Designing a minibinder against diphthamide biosynthesis protein 3

The helical site on diphthamide biosynthesis protein 3 mixes acidic side chains with hydrophobic ones. A binder has to cover the greasy surface without leaving nearby charges buried and unpaired. Here a 64-residue minibinder is altered in successive designs, each compared with the best so far, called the baseline. All structures and effects on binding come from computation, and none has been measured.

Target sequence: MAYILEDYDEVDIEQMEYSKGKGIFTYPCPCGDRFEISIEELLNGEEIATCPSCSLIIKVNYLPEDLDKYALIQEEISVQSIFGV

Starting binder sequence: PPIKNPYFMYRILLAAARRLGDEALVRRIERIYEEYLRNRKGGEEAVLRAFEEILEAIKKAVKQ

Backbone model:
Amino acid sequence: MAYILEDYDEVDIEQMEYSKGKGIFTYPCPCGDRFEISIEELLNGEEIATCPSCSLIIKVNYLPEDLDKYALIQEEISVQSIFGV
Amino acid sequence: PPIKNPYFMYRILLAAARRLGDEALVRRIERIYEEYLRNRKGGEEAVLRAFEEILEAIKKAVKQ
Repeated sequence: MAYILEDYDEVDIEQMEYSKGKGIFTYPCPCGDRFEISIEELLNGEEIATCPSCSLIIKVNYLPEDLDKYALIQEEISVQSIFGV
Repeated sequence: PPIKNPYFMYRILLAAARRLGDEALVRRIERIYEEYLRNRKGGEEAVLRAFEEILEAIKKAVKQ
């Protein structure tokens, strides 16, 4: 059955939780799991976070400068990996 | 995990080169990225390859 009506929900990136160990932003899904989108996906221009347990999606609203703080966090993790922690 | 974004790789390499105190390497990384920005036609794969080579060189220098 085609569901023709709807837009998906939109979430400002400031409302999402960032997991620096995984490099992903998450947000609660109605199904009980969490929507996910990675910092790398966002840096590549992606806007759609998906849920690993269901077919629901959300659109993540952000400005390019919103990503700088998180890019720095992932940058530090990558640098630490180079130097062996 | 390979980084497919030239800007993100650029930041990582700059931070690593600065931590090493290798100013010549910092300037080299900056020149490579500036050239990429001036000439974006199919240059993404080439700049990522150049940056990957620099990354491997840094890893070897750190490990000694």

At the start, a loop near the binder's N terminus meets target Glu40, Leu43 and Asn44. Binder helix 1 runs along the target from Ala71 to Phe83, and helix 3 reaches target Ile82 and Phe83. Every replacement below is in the binder.

The first design, p.Lys4Ser with p.Val62Ala, is predicted to bind about as well as the start. Loop residue 4 hydrogen-bonds to target Glu40 through its backbone, which serine can do just as lysine does. In helix 3, the smaller Ala62 still touches target Phe83. The baseline is unchanged.

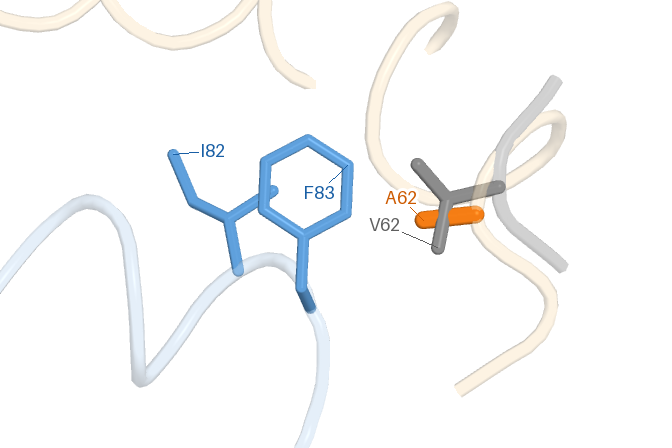
Replacement p.Val62Ala beside target Ile82 and Phe83, with the old side chain gray, the new one orange and target residues blue, as in all the close-ups. Only one of the repeated predictions is pictured each time, with dashes for its possible hydrogen bonds; the text counts only contacts that most of the models share.

With p.Arg11Ile and p.Val62Tyr, the binder is predicted to bind worse. In the baseline, Arg11 of helix 1 lies against target Leu72 and forms a salt bridge with Glu75. Isoleucine cannot pair with that charge, and tyrosine may be too bulky beside target Phe83. The complex is not modelled reliably, so both explanations are inferences.

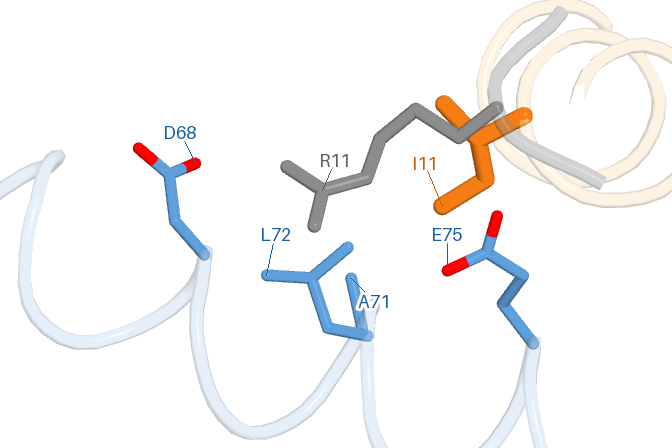
Replacement p.Arg11Ile near target Leu72 and Glu75.

The pair p.Asn5Thr and p.Ile12Gln is also predicted to bind worse, and its placement is uncertain. Loop residue Asn5 normally hydrogen-bonds to target Asn44 and the backbone of Leu43, which the shorter threonine may not reach. Glutamine puts a polar amide where Ile12 of helix 1 rests against target Glu75 and Ser78.

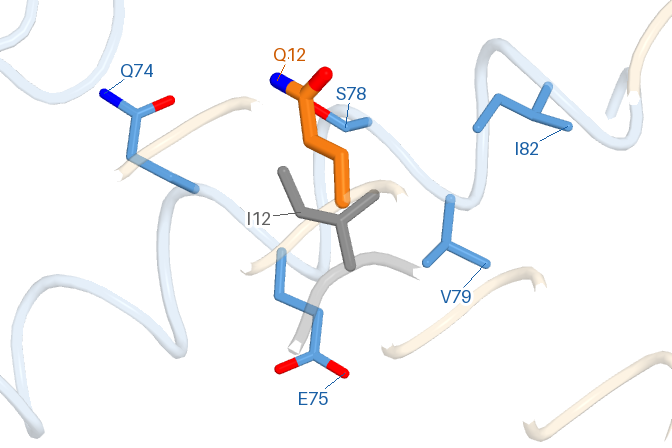
Replacement p.Ile12Gln among target Glu75, Ser78 and Val79.

Combining p.Ile12Val with p.Leu55Lys leaves predicted binding about the same. Valine keeps the contacts with target Glu75 and Ser78, and Lys55 in helix 3 still touches Ile82, presumably through its hydrocarbon stem. Binder Arg19 gains a salt bridge to target Glu76 and contact with Val79, while binder Ile58 reaches Ile82. These additions bring no clear advantage, and the baseline stays.

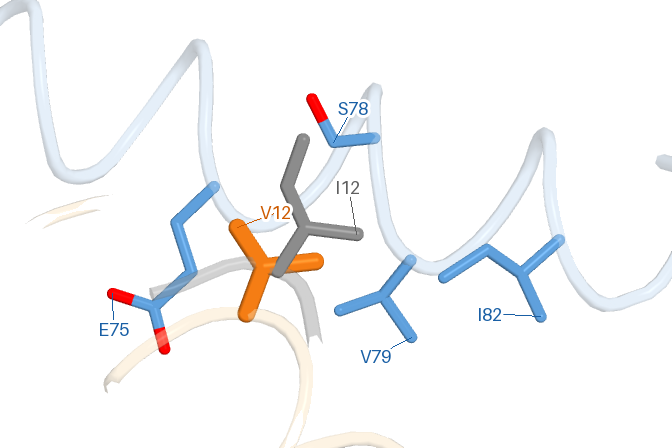
Replacement p.Ile12Val beside target Glu75 and Ser78.

Predicted binding is likewise little changed by p.Ala15Lys with p.Val47Ile. Ala15 in helix 1 simply touches target Glu75, whereas lysine forms a salt bridge with it and lies against Val79. Binder Phe8 and Arg11 also pack against Glu75, and residue 47 in helix 3 has no lasting target contact in either form. An exposed salt bridge may barely repay the cost of shedding water. Neither replacement is kept.

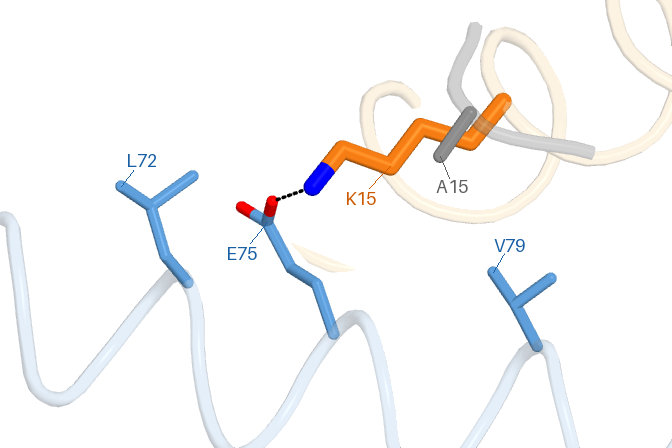
Replacement p.Ala15Lys near target Glu75 and Val79.

A design carrying p.Ala16Val and p.Arg19Ala is predicted to bind worse. Both original helix 1 residues touch target Phe83. Valine may crowd the ring, while alanine lacks the long stem that arginine can lay against it. With no dependable model of the complex, these possibilities cannot be separated.

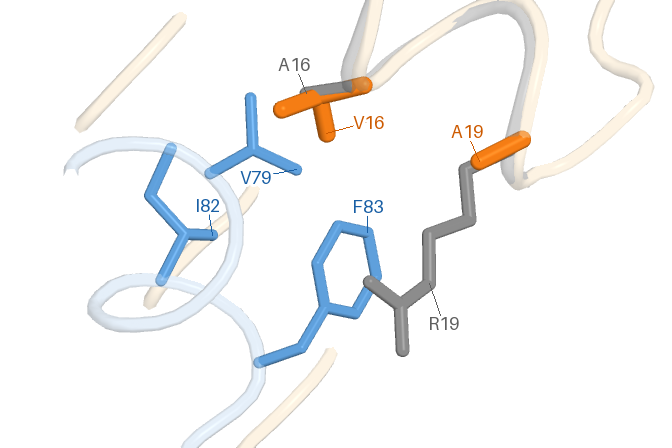
Replacements p.Ala16Val and p.Arg19Ala laid onto the baseline's pose near target Ile82 and Phe83.

With p.Phe8Leu and p.Val62Ala, the binder is predicted to bind far better. Phe8 in helix 1 touches target Leu43, Ala71 and Gln74; leucine keeps Ala71 and Gln74 but trades Leu43 for Glu40. Ala62 now meets target Ile82 as well as Phe83. Binder Asn5 also gains a backbone hydrogen bond to Glu40, and Arg11 settles against Ala71. Smaller side chains may let the helices seat more closely. Since p.Val62Ala appeared earlier without benefit, leucine is the likelier contributor, although it is never tried alone. Both replacements enter the new baseline.

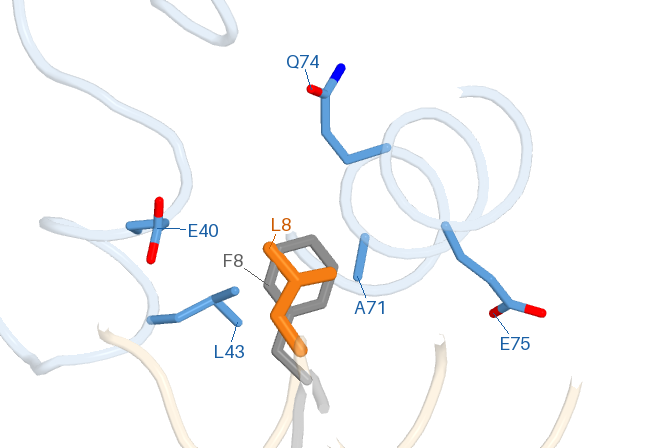
Replacement p.Phe8Leu among target Glu40, Leu43, Ala71 and Gln74.

Adding p.Lys4Val and p.Arg19Lys gives a design predicted to bind far worse, with no reliable placement. Valine could in principle keep the backbone bond to target Glu40, though its branching may alter the loop. Lysine retains the charge of Arg19 but lacks the flat guanidinium group, which may suit target Phe83.

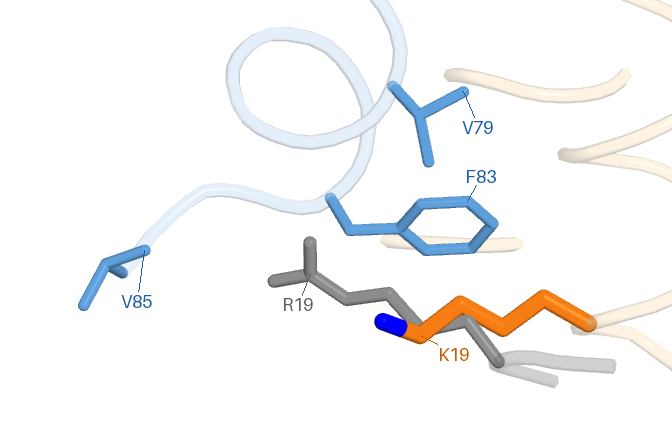
Replacement p.Arg19Lys near target Val79 and Phe83.

The design with p.Tyr7Leu and p.Ile12His is predicted to bind far worse. In the baseline, Tyr7 of helix 1 covers target Leu43, and leucine may cover it less well. Histidine brings a polar ring to the spot by target Glu75 and Ser78 where isoleucine and valine have both fitted. How this variant would dock is unclear.

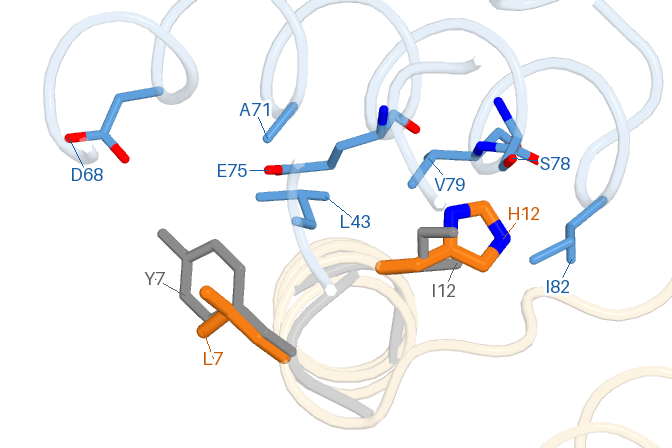
Replacements p.Ile12His and p.Tyr7Leu laid onto the baseline's pose near target Leu43, Glu75 and Ser78.

Together, p.Arg11Met and p.Ala16Gly are predicted to make binding far worse, and the model settles on no trustworthy arrangement. Methionine might preserve the contact with target Ala71, but cannot form the salt bridge to Glu75. Glycine removes the methyl group facing target Phe83 and tends to destabilize helices.

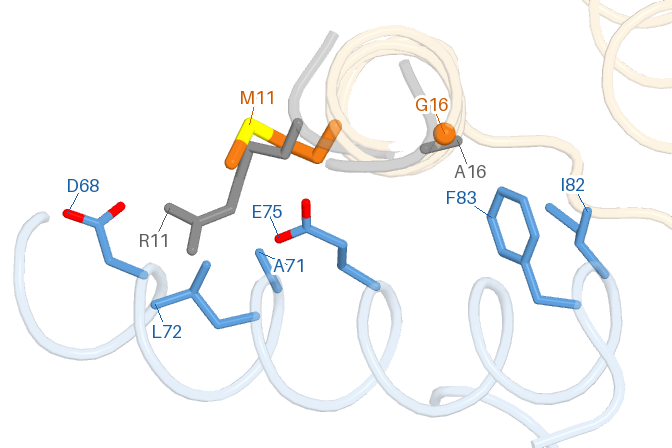
Replacements p.Arg11Met and p.Ala16Gly with target Ala71, Glu75 and Phe83.

For p.Tyr7Arg with p.Ala62Gly, the prediction is again far worse binding. One replacement exchanges the ring on target Leu43 for a flexible, charged chain; the other deletes the methyl against Ile82 and Phe83. Hydrophobic cover is plausibly lost at both ends of the site, though the modelled complex is too uncertain to show it.

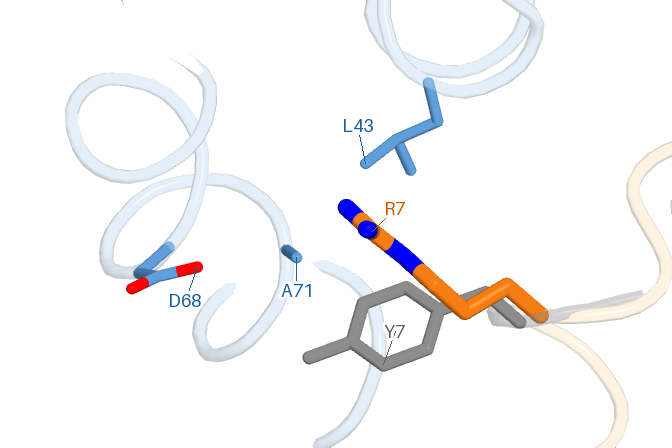
Replacement p.Tyr7Arg near target Leu43, Asp68 and Ala71.

A binder bearing p.Ala16Gly and p.Arg19His is predicted to bind far worse and cannot be placed with confidence. Both positions face target Phe83 in the baseline. Glycine offers it no side chain, and histidine, although flat, has less reach than arginine and is mostly uncharged.

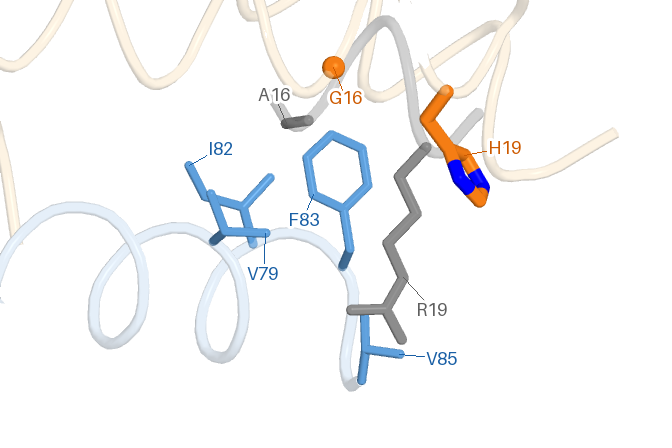
Replacements p.Ala16Gly and p.Arg19His near target Val79, Ile82 and Phe83.

The combination of p.Ala16Trp and p.Ala62Arg is predicted to bind far worse. The baseline's two alanines sit against target Phe83, with Ala62 also touching Ile82. Such large substitutes could hold the helices away from this patch, but there is no convincing structure to confirm that.

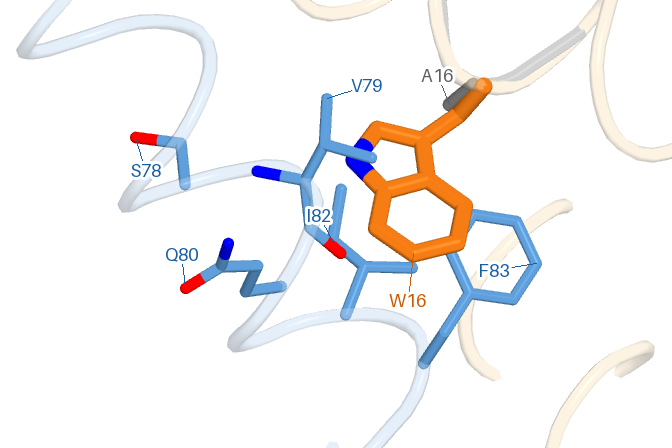
Replacement p.Ala16Trp laid onto the baseline's pose near target Val79, Ile82 and Phe83.

Next come p.Leu8Ile and p.Arg19Lys, which are predicted to bind far worse and leave the docking unresolved. Isoleucine branches closer to the backbone than leucine and may fit poorly among target Glu40, Ala71 and Gln74. However, lysine at 19, facing target Phe83, has already appeared in a design that fared badly, so isoleucine need not be responsible.

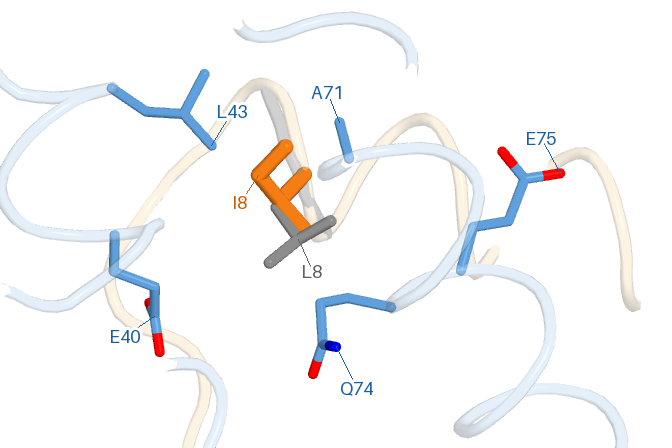
Replacement p.Leu8Ile laid onto the baseline's pose among target Glu40, Ala71 and Gln74.

Pairing p.Ala15Arg with p.Ala62Asp yields far worse predicted binding and no credible complex. Position 15, beside target Glu75, has already accepted a long positive side chain. That makes aspartate the stronger suspect, since it would press a charge against hydrophobic target Ile82 and Phe83.

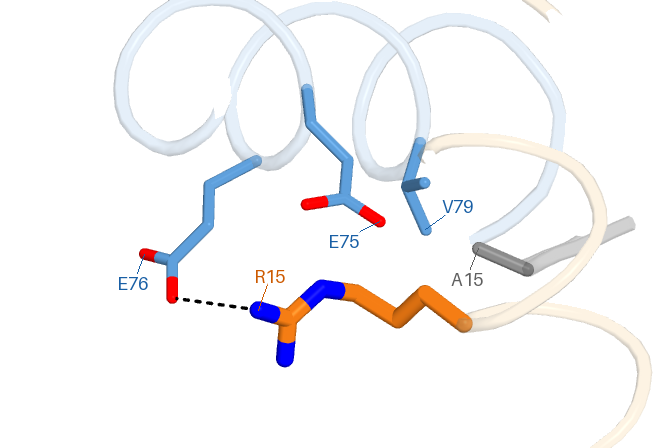
Replacement p.Ala15Arg near target Glu75, Glu76 and Val79.

The design with p.Ala15Lys and p.Ala62Ser is predicted to bind far worse. Lys15 again forms a salt bridge with target Glu75 and touches Val79. Ser62 keeps contact with Phe83 but hydrogen-bonds to the backbone of Ile82 in place of packing against that residue. Farther away, binder Tyr7 loses target Leu43, Leu8 loses Gln74 and Arg11 loses Ala71. The new polar bonds seem to come with a shift that loosens the packing. Lysine was tolerated only on the earlier baseline, so either replacement could be responsible.

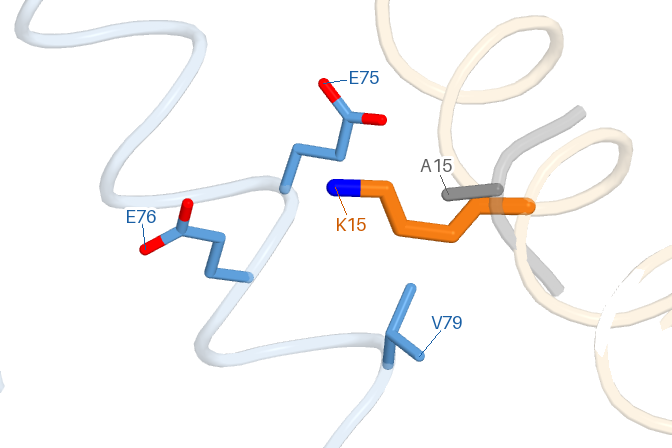
Replacement p.Ala15Lys with target Glu75, Glu76 and Val79.

With p.Tyr7Arg and p.Arg11Glu, the binder is predicted to bind far worse. Arg7 makes no lasting contact where tyrosine covered target Leu43. Glu11 puts a negative charge close to target Glu75, turning a salt bridge into a likely repulsion, and binder Ala15 loses its contact with Glu75 too.

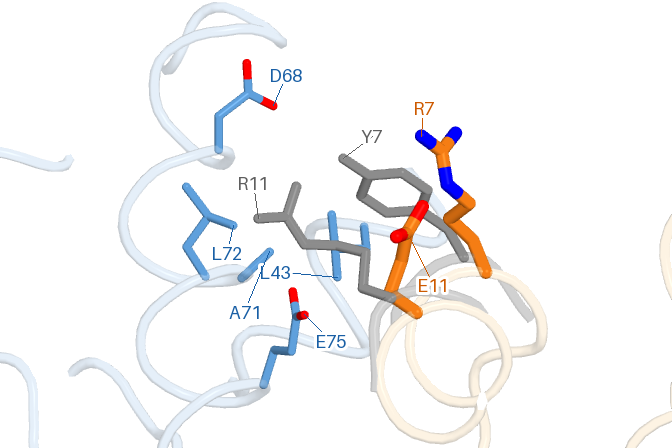
Replacements p.Arg11Glu and p.Tyr7Arg near target Leu43, Ala71 and Glu75.

Far worse binding is also predicted for p.Tyr7Phe with p.Arg19Glu, whose position on the target is uncertain. Phenylalanine keeps a ring that could cover target Leu43. Glutamate is the more drastic change, shortening the side chain beside Phe83 and reversing its charge against an acidic target, so it is the likelier cause.

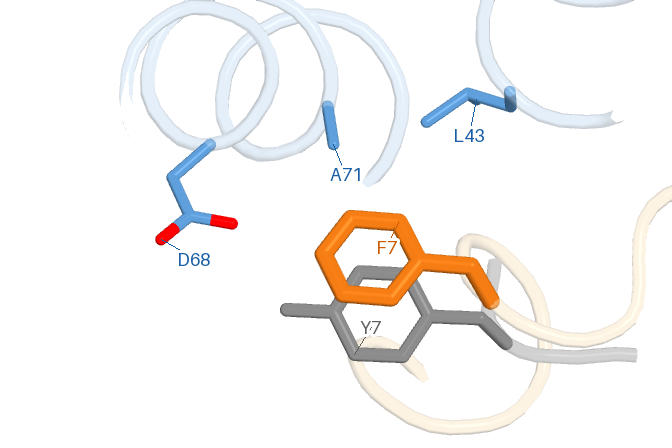
Replacement p.Tyr7Phe near target Leu43 and Ala71.

The design with p.Lys4Ser and p.Ala57Glu is predicted to bind better. Ser4 keeps the backbone hydrogen bond to target Glu40 and adds another through its hydroxyl. Residue 57 in helix 3 makes no lasting target contact before or after, so contacts do not explain any part it plays. The added bond is a plausible cause, but serine brought neither that bond nor a gain in the first design, and it is not isolated here. Both replacements are carried forward.

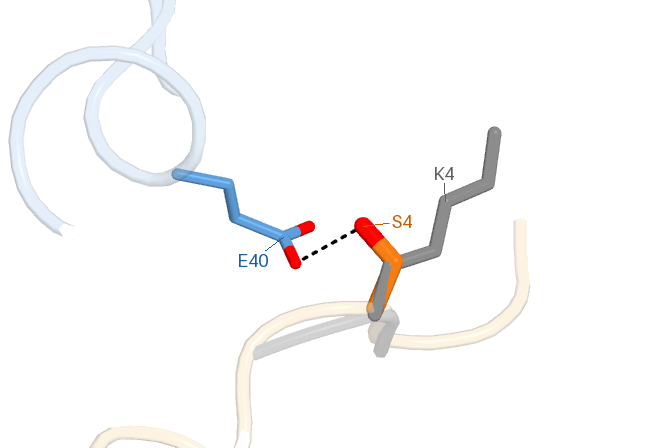
Replacement p.Lys4Ser beside target Glu40.

This baseline is the best design overall. It carries p.Lys4Ser, p.Phe8Leu, p.Ala57Glu and p.Val62Ala, has a confidently modelled interface, and is predicted to bind far better than the start.

Final binder sequence: PPISNPYLMYRILLAAARRLGDEALVRRIERIYEEYLRNRKGGEEAVLRAFEEILEEIKKAAKQ

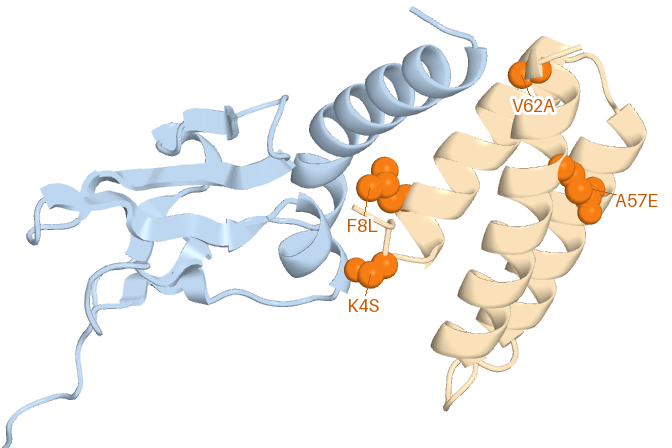
The whole final complex, with the target pale blue, the binder pale orange and the side chains that differ from the start as orange spheres.

Because replacements always come in pairs, the preferences at single positions remain inferences. At one end of the site, the predictions favor a loop that hydrogen-bonds to target Glu40 and Asn44, supplied by binder Ser4 and Asn5. Next to it, they favor Tyr7 over target Leu43 and Leu8 against Glu40, Ala71 and Gln74. In the middle, they favor Arg11 paired with target Glu75 and a compact hydrophobic residue at 12, either isoleucine or valine. Alanine suffices at 15, where a further salt bridge brings no predicted gain.

At the other end, target Ile82 and Phe83 appear to want close, nonpolar cover. The predictions favor alanine at binder positions 16 and 62, with Arg19 and Leu20 against Phe83 and Leu55 against Ile82, although lysine is tolerated at 55. They argue against glycine or bulky residues at 16 and 62, polar residues at 12 and 62, and replacing either Arg11 or Arg19, particularly with an acid.